A helical minibinder against a bacterial DUF6891 domain-containing protein

Target sequence: MAEALDELREFIAFRVREGFESAHEIVESAHDWACGHYERDDLLPQVKRFTAEALAAHRAEQVGWGPTTDCDRLDEAFAALDARGIVARQDFSCCNTCGFTEIWDEVEAAERRGPVEGYVFYHLQCTERAIETGQLLMAYGCVEDDPAAFQRVGHTIVAELRRVGLDASWGGTEGHPIVVEGLVWRRRRP

Starting binder sequence: SIKKIIRKIKKFIVKIYKAILKFFKKFMPKKEYNEFKDLLKEILDKIIQKLKEILKKINKKKKQ

The two are predicted to dock like this:
């Protein structure tokens, strides 16, 4: 057993569990991470093998999952929000600062199809926190500079998350994220 | 409009931020890169906050 590579296995398993990257994307990011972390450039064969093993283990595990997971509930809520004019994006951007800037490309594209009232997203660090703790923090906003519209957007997001069966809450002001508690992160892979 | 121009400026700044990080990630040892990344993030946050303040002042002037 190569104990020196346990962190690489954990990195890969975590990316597989997140469920947003293809096998190729995981191999690429894990090899880049491993090169920096171990100060080696010869680990590509191990990265490929560990990725295949993690994917196989994940596929075996997902056979035993029930018909609906919390990630399915997130998908349903985000699709419903998107359909009603609240642009909704999962695992979007790297942080709040970049996400609040980048989401306007999504808003502008959505405005070509109909009125947009607001937006909601969580970024990749929120995904990591949700996997580690079960707590998912969400960023959101309103297109109009109007306190009443802002309240409607915030309450609509919480209501939709609750409708699909998630434990969502909001402190009621701009200074508070929308939070989902008790998430069990189970994301199916094809 | 001024809102749209500021949004384009923010987008450009975010793109530069990411390009700088990508470029220097290849050349810096991990510890030095992480310190550089933290510093650059702080600068980014200050620039974005300043742009928000500028837009707020412009909107106040138009309402008066």

The site on this DUF6891 domain-containing protein is largely helical. Target C95, T97, C98 and T101 form an uncharged patch, followed by W104 and the acidic E102 and D105. A second patch includes target D32, W33, G36 and H37. The 64-residue binder meets this surface with two helices.

All structures and binding effects here come from computation rather than experiment. Each mutant is compared with its parent, the best design up to that point, and its mutations are kept only if it becomes the new parent.

The mutant I2->M + L51->F gives a large predicted loss. Binder I2, in the first helix, and L51, in the second, have no steady contact with the target, yet the mutant cannot be placed on it with confidence. The contacts do not explain this result.

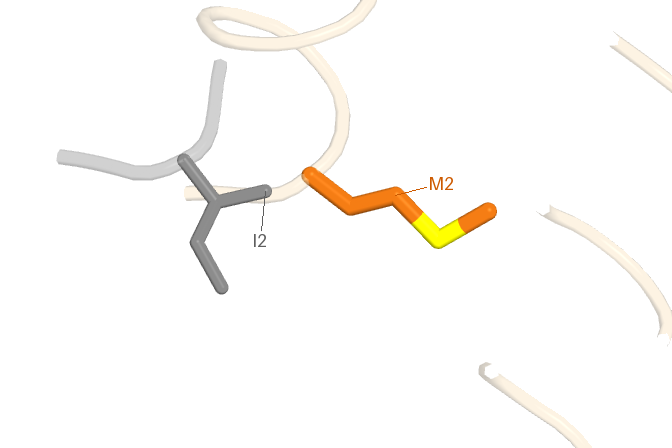
I2->M, with the old side chain in gray and the new in orange; target residues, blue in these close-ups, are too distant to appear here. The close-ups each come from a single predicted structure, whose polar contacts are dashed; the text counts only contacts that most of the models share.

With K30->N + D45->M, both in the second helix, the modelled interaction gets weaker. Binder K30 rests against target G36, whereas N30 hydrogen-bonds to the target backbone at W33 and G36 and lies against G36 and H37. Binder M45 still touches target T97 but lacks the aspartate's hydrogen bond. Binder P29 gains a contact with target E39, while binder L44 and I48 leave T97 and binder K25 loses its salt bridge to target D32. These losses seem to outweigh the additions.

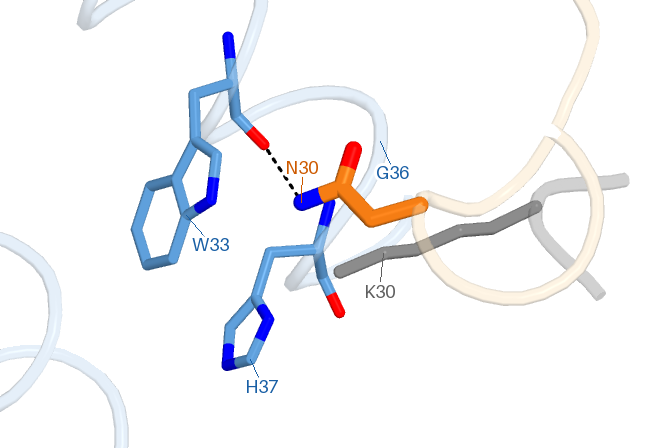
K30->N beside target W33, G36 and H37.

R7->Y + D45->Q is expected to hurt badly. In the parent, R7 in the first helix lies against target W104, and binder D45 hydrogen-bonds to target T97. Tyrosine and glutamine could in principle fill those roles, but no reliable bound arrangement emerges, and neither mutation can be singled out.

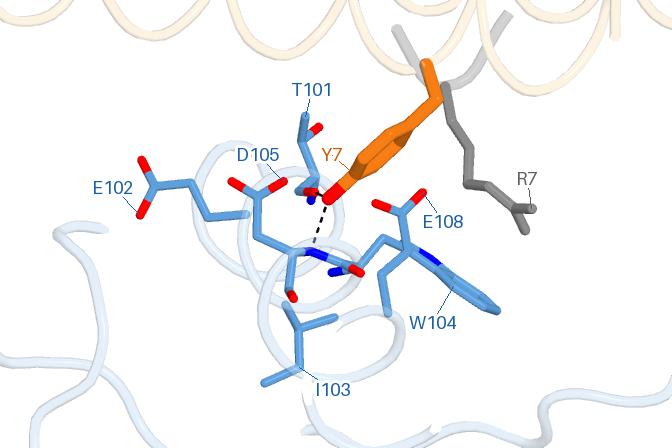
R7->Y with nearby target residues, including T101, W104, D105 and E108.

R7->K + K30->R makes the design far less likely to bind, by the model. The parent's side chains meet target W104 and G36, respectively, while the mutant's position is uncertain. Both charges are preserved, which suggests that shape matters at one or both positions: arginine ends in a flat guanidinium group, lysine in a compact amine.

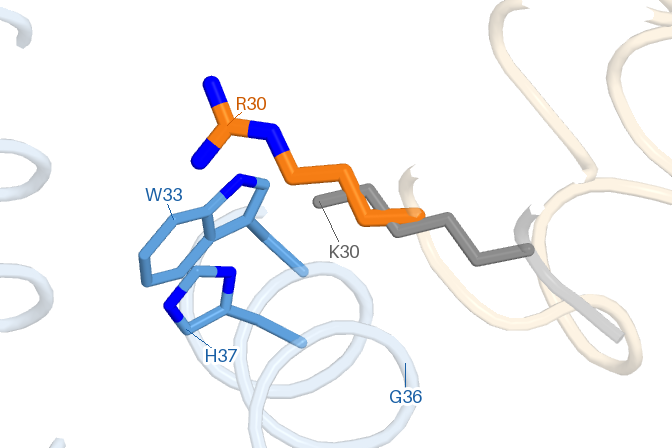
K30->R near target W33, G36 and H37.

The single mutation Y17->F brings a large predicted loss. Binder Y17, in the first helix, sits against target C98. Phenylalanine keeps the ring and removes only the hydroxyl, yet the model no longer settles on a complex. The hydroxyl therefore appears important, although the parent shows no hydrogen bond from it to the target that would explain why.

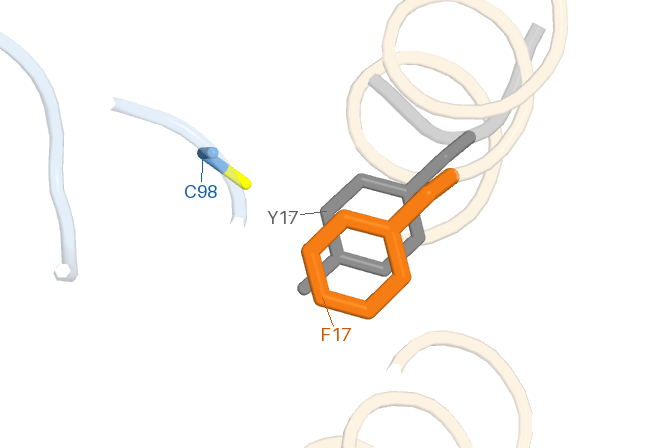
Y17->F next to target C98.

For R7->Y + K10->Y, the modelled interaction gets much weaker. In the parent's first helix, R7 contacts target W104 and K10 only grazes target T101. Two bulky rings replace two flexible cations near an acidic surface, so either fit or charge could be responsible. The mutant's placement is too uncertain to tell.

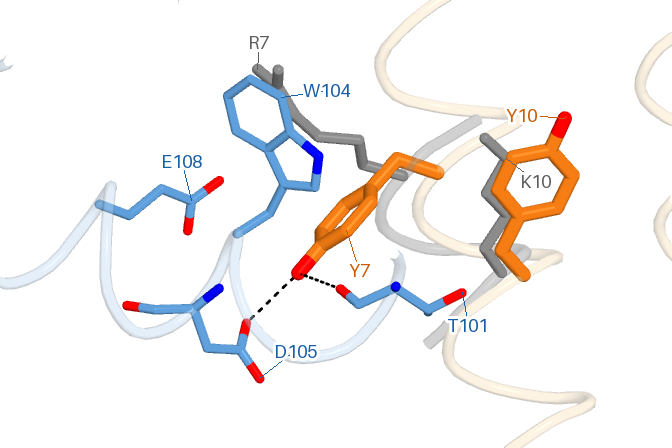
R7->Y + K10->Y with target T101, W104, D105 and E108.

V14->A + K30->P is expected to hurt severely. Binder V14, in the first helix, nestles among target C98, T101 and E102, and alanine would fill less of that space. Binder K30 touches target G36, and proline there removes a charge and constrains the backbone. Either change could account for the lack of a well-defined complex.

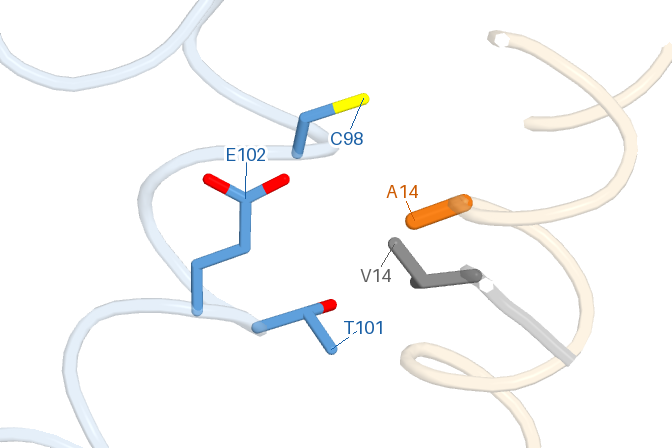
V14->A facing target C98, T101 and E102.

R7->Y + D45->T produces a large predicted loss. The mutations alter the binder's contact points with target W104 and T97, and no dependable complex results. Threonine can form hydrogen bonds, but it lacks aspartate's charge and branches close to the backbone. Binder Y7 has now fared poorly with three different partners, which casts suspicion on it without isolating its effect.

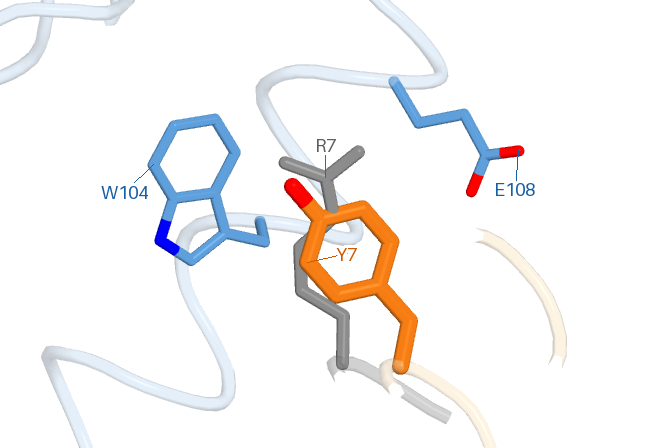
R7->Y beside target W104 and E108.

With K10->Y alone, the modelled interaction becomes far weaker. Binder K10 scarcely reaches target T101, whereas Y10 presses against it, so a closer contact need not mean a better design. The ring may be too bulky for this edge of the interface, but the contacts do not establish a cause. This mutation could also be enough to explain the earlier result for R7->Y + K10->Y.

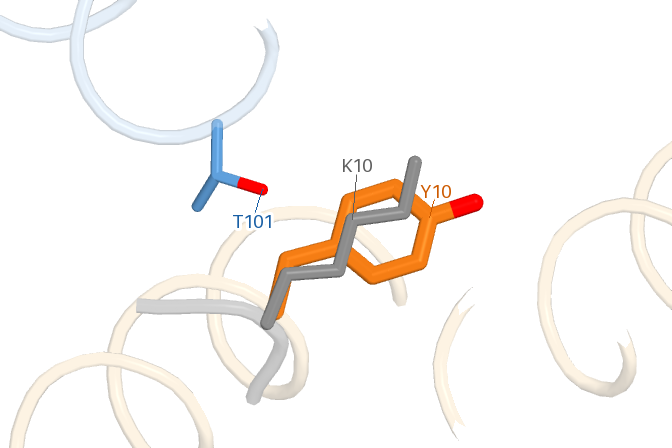
K10->Y next to target T101.

V14->L + K18->R leaves the design much less likely to bind, by the model. In the parent, V14 fits against target C98, T101 and E102, while K18, one helical turn along, touches C98 and forms a salt bridge with E102. Both mutations preserve chemical character while enlarging the side chain, and the mutant finds no convincing position. This part of the site may leave little spare room.

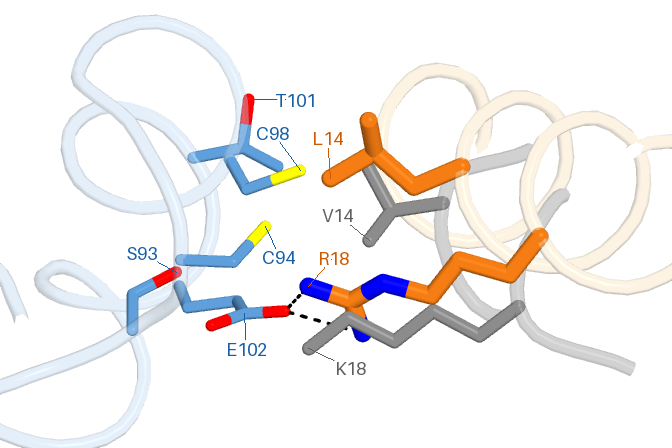
V14->L + K18->R with target S93, C94, C98, T101 and E102.

K11->L + K26->H gives a predicted gain and becomes the new parent. Binder K11, in the first helix, lies against target D105 and forms a salt bridge with it. L11 gives up that bridge but contacts both D105 and target T101. Covering the threonine's methyl group with leucine may be worth more than an ion pair that competes with water. Binder position 26 has no lasting target contact before or after, so L11 is the likelier cause, though the two mutations are not tested separately.

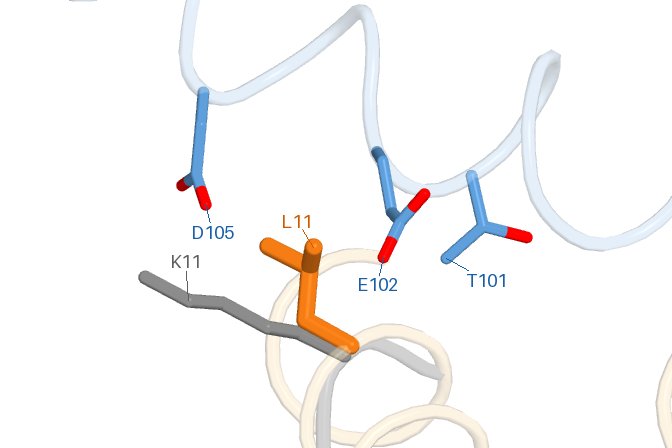
K11->L near target T101, E102 and D105.

With K37->E + K52->N, the modelled interaction gets stronger, and both mutations are carried forward. Neither of these second-helix positions makes a steady target contact in parent or mutant, so the contacts offer no explanation. The pair reduces the positive charge of a very lysine-rich binder, which might ease repulsion within its helices.

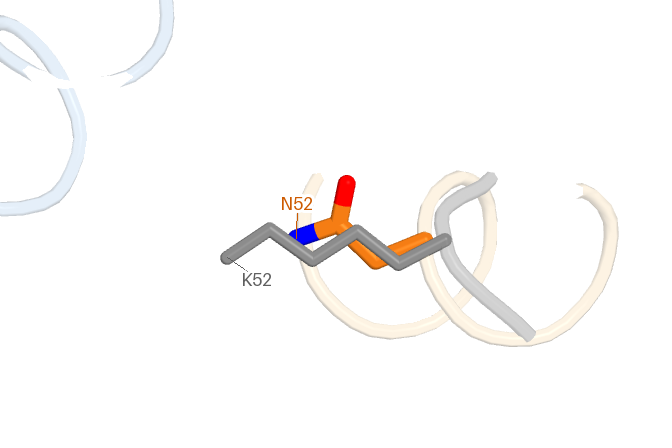
K52->N, with no target residue near enough to be shown.

R7->D + P29->A is expected to hurt greatly. Binder R7 lies against target W104, but the shorter D7 hardly reaches it. Aspartate also brings a negative charge toward target D105 and E108, which may repel it. Binder position 29, in the loop between the helices, has no steady target contact in either form, although removing proline could loosen the turn.

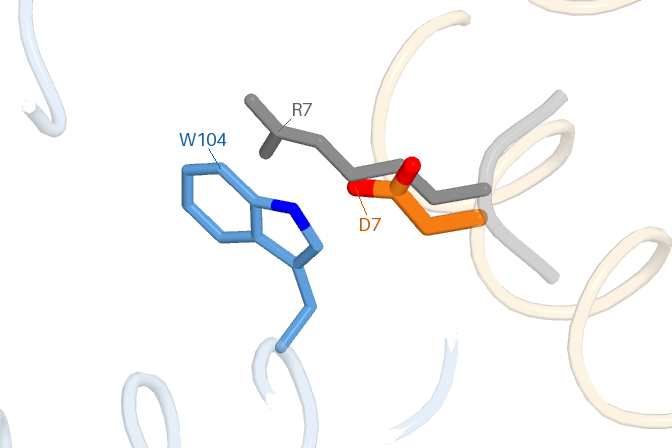
R7->D beside target W104.

L11->N + K41->Y results in a large predicted loss. In the parent, L11 covers target T101 and D105, and K41 in the second helix rests on target C95. Asparagine removes a nonpolar surface from the first position, while tyrosine puts a rigid ring at the second. The mutant cannot be positioned reliably, and either change may be responsible.

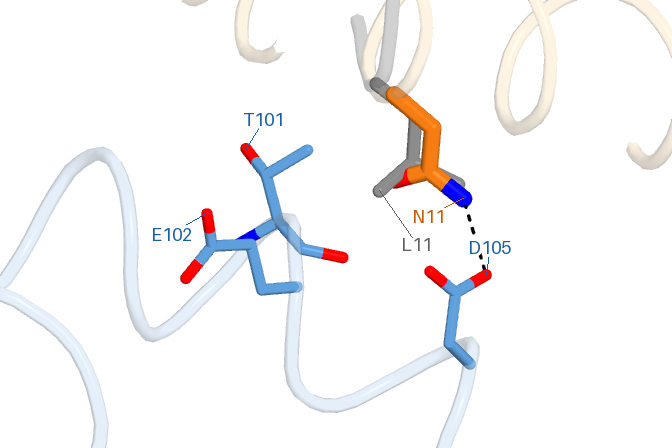
L11->N near target T101, E102 and D105.

K10->R + L11->H makes binding far less likely, by the model. Binder R10 brushes target F100 and W104 as well as the T101 that lysine grazes, without settling on any of them. Binder H11 touches target D105 and hydrogen-bonds to it, but loses leucine's contact with T101. The result is consistent with nonpolar coverage mattering more at position 11 than a polar bond to D105, though R10 may contribute.

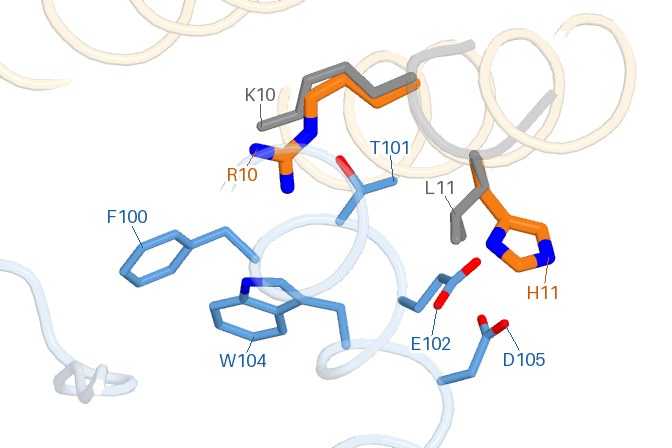
K10->R + L11->H with target F100, T101, E102, W104 and D105.

R7->V + D45->E leaves the modelled interaction essentially unchanged, and the parent is retained. Binder V7 keeps the contact with target W104. Binder E45 touches target T97 without the aspartate's hydrogen bond, and binder K3 gains a hydrogen bond to the backbone of target V143. Neither the charge at position 7 nor the hydrogen bond at position 45 seems indispensable, although gains and losses could be cancelling.

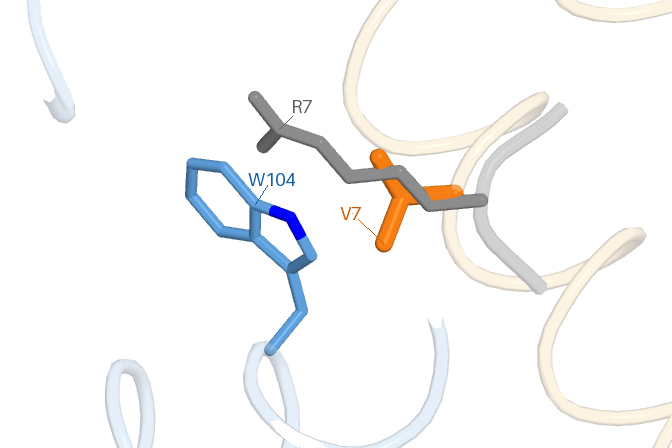
R7->V beside target W104.

For P29->M + I48->F, the predicted loss is large. Binder M29 reaches from the loop to target E39, a contact that proline lacks, and binder F48 lies against target T97 as isoleucine does. These contacts do not account for the loss. A more flexible loop or an aromatic ring in the second helix might disturb how the two helices sit together.

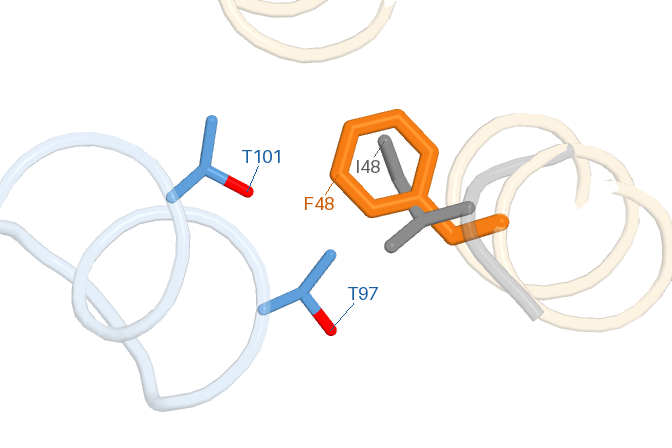
I48->F near target T97 and T101.

K10->M is expected to help, and the mutant becomes the new parent. Methionine only skims target T101, just as lysine does. The new contacts appear elsewhere: binder K30 hydrogen-bonds to target H37, and binder K63 lies against target D145 and hydrogen-bonds to its backbone. Since tyrosine at position 10 gives a large predicted loss, albeit in an earlier parent, removing the charge is probably not sufficient. A slender, flexible, nonpolar side chain may let the whole binder seat itself better.

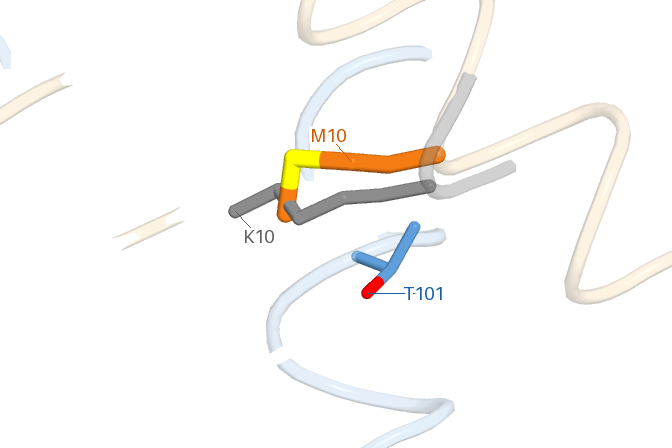
K10->M next to target T101.

This last mutant is the best design overall. It carries K10->M + K11->L + K26->H + K37->E + K52->N, which together give a large predicted gain over the start, and its interface is modelled with confidence.

Final binder sequence: SIKKIIRKIMLFIVKIYKAILKFFKHFMPKKEYNEFEDLLKEILDKIIQKLNEILKKINKKKKQ

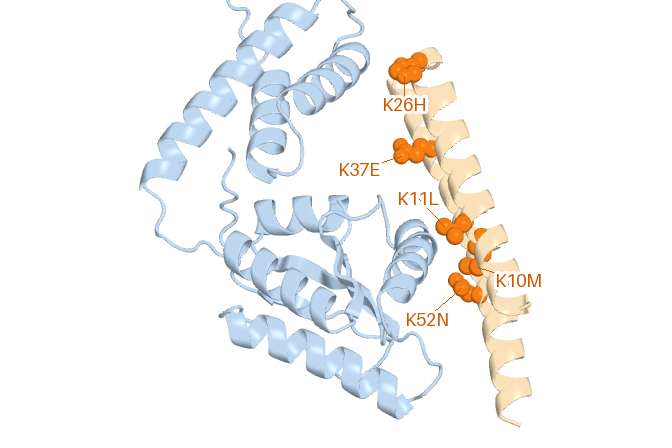
The final complex, with the target in pale blue, the binder in pale orange and the side chains that differ from the start as orange spheres.

The predictions favor a binder whose first helix lays closely fitting side chains over target C98, T101 and E102. At the center are binder L11 and V14, with Y17 and K18 against target C98 and K18 paired with E102. Leucine is the preferred residue among those tried at position 11, and methionine at neighboring position 10. Position 7 appears to need contact with target W104, which arginine or valine can supply. The second helix covers target C95 with K41 and target T97 with L44, D45 and I48, and glutamate is tolerated at position 45 alongside V7. Around this center, binder K8, K25 and K63 form salt bridges with target E108, D32 and D145, respectively, and binder K30 hydrogen-bonds to target H37. Away from the interface, the model favors replacing the lysines at positions 37 and 52 together with glutamate and asparagine.

The clearest changes to avoid, each isolated by a single mutation, are removing the hydroxyl of binder Y17 and placing tyrosine at position 10. Paired mutations argue less directly against tyrosine, lysine or aspartate at position 7, polar residues at position 11, a smaller or larger side chain at position 14, aromatic rings at positions 41 and 48, and replacement of P29 or K30. Although the site is acidic, the predictions favor a snug, largely nonpolar center with well-placed lysines around it over simply keeping as much positive charge as possible.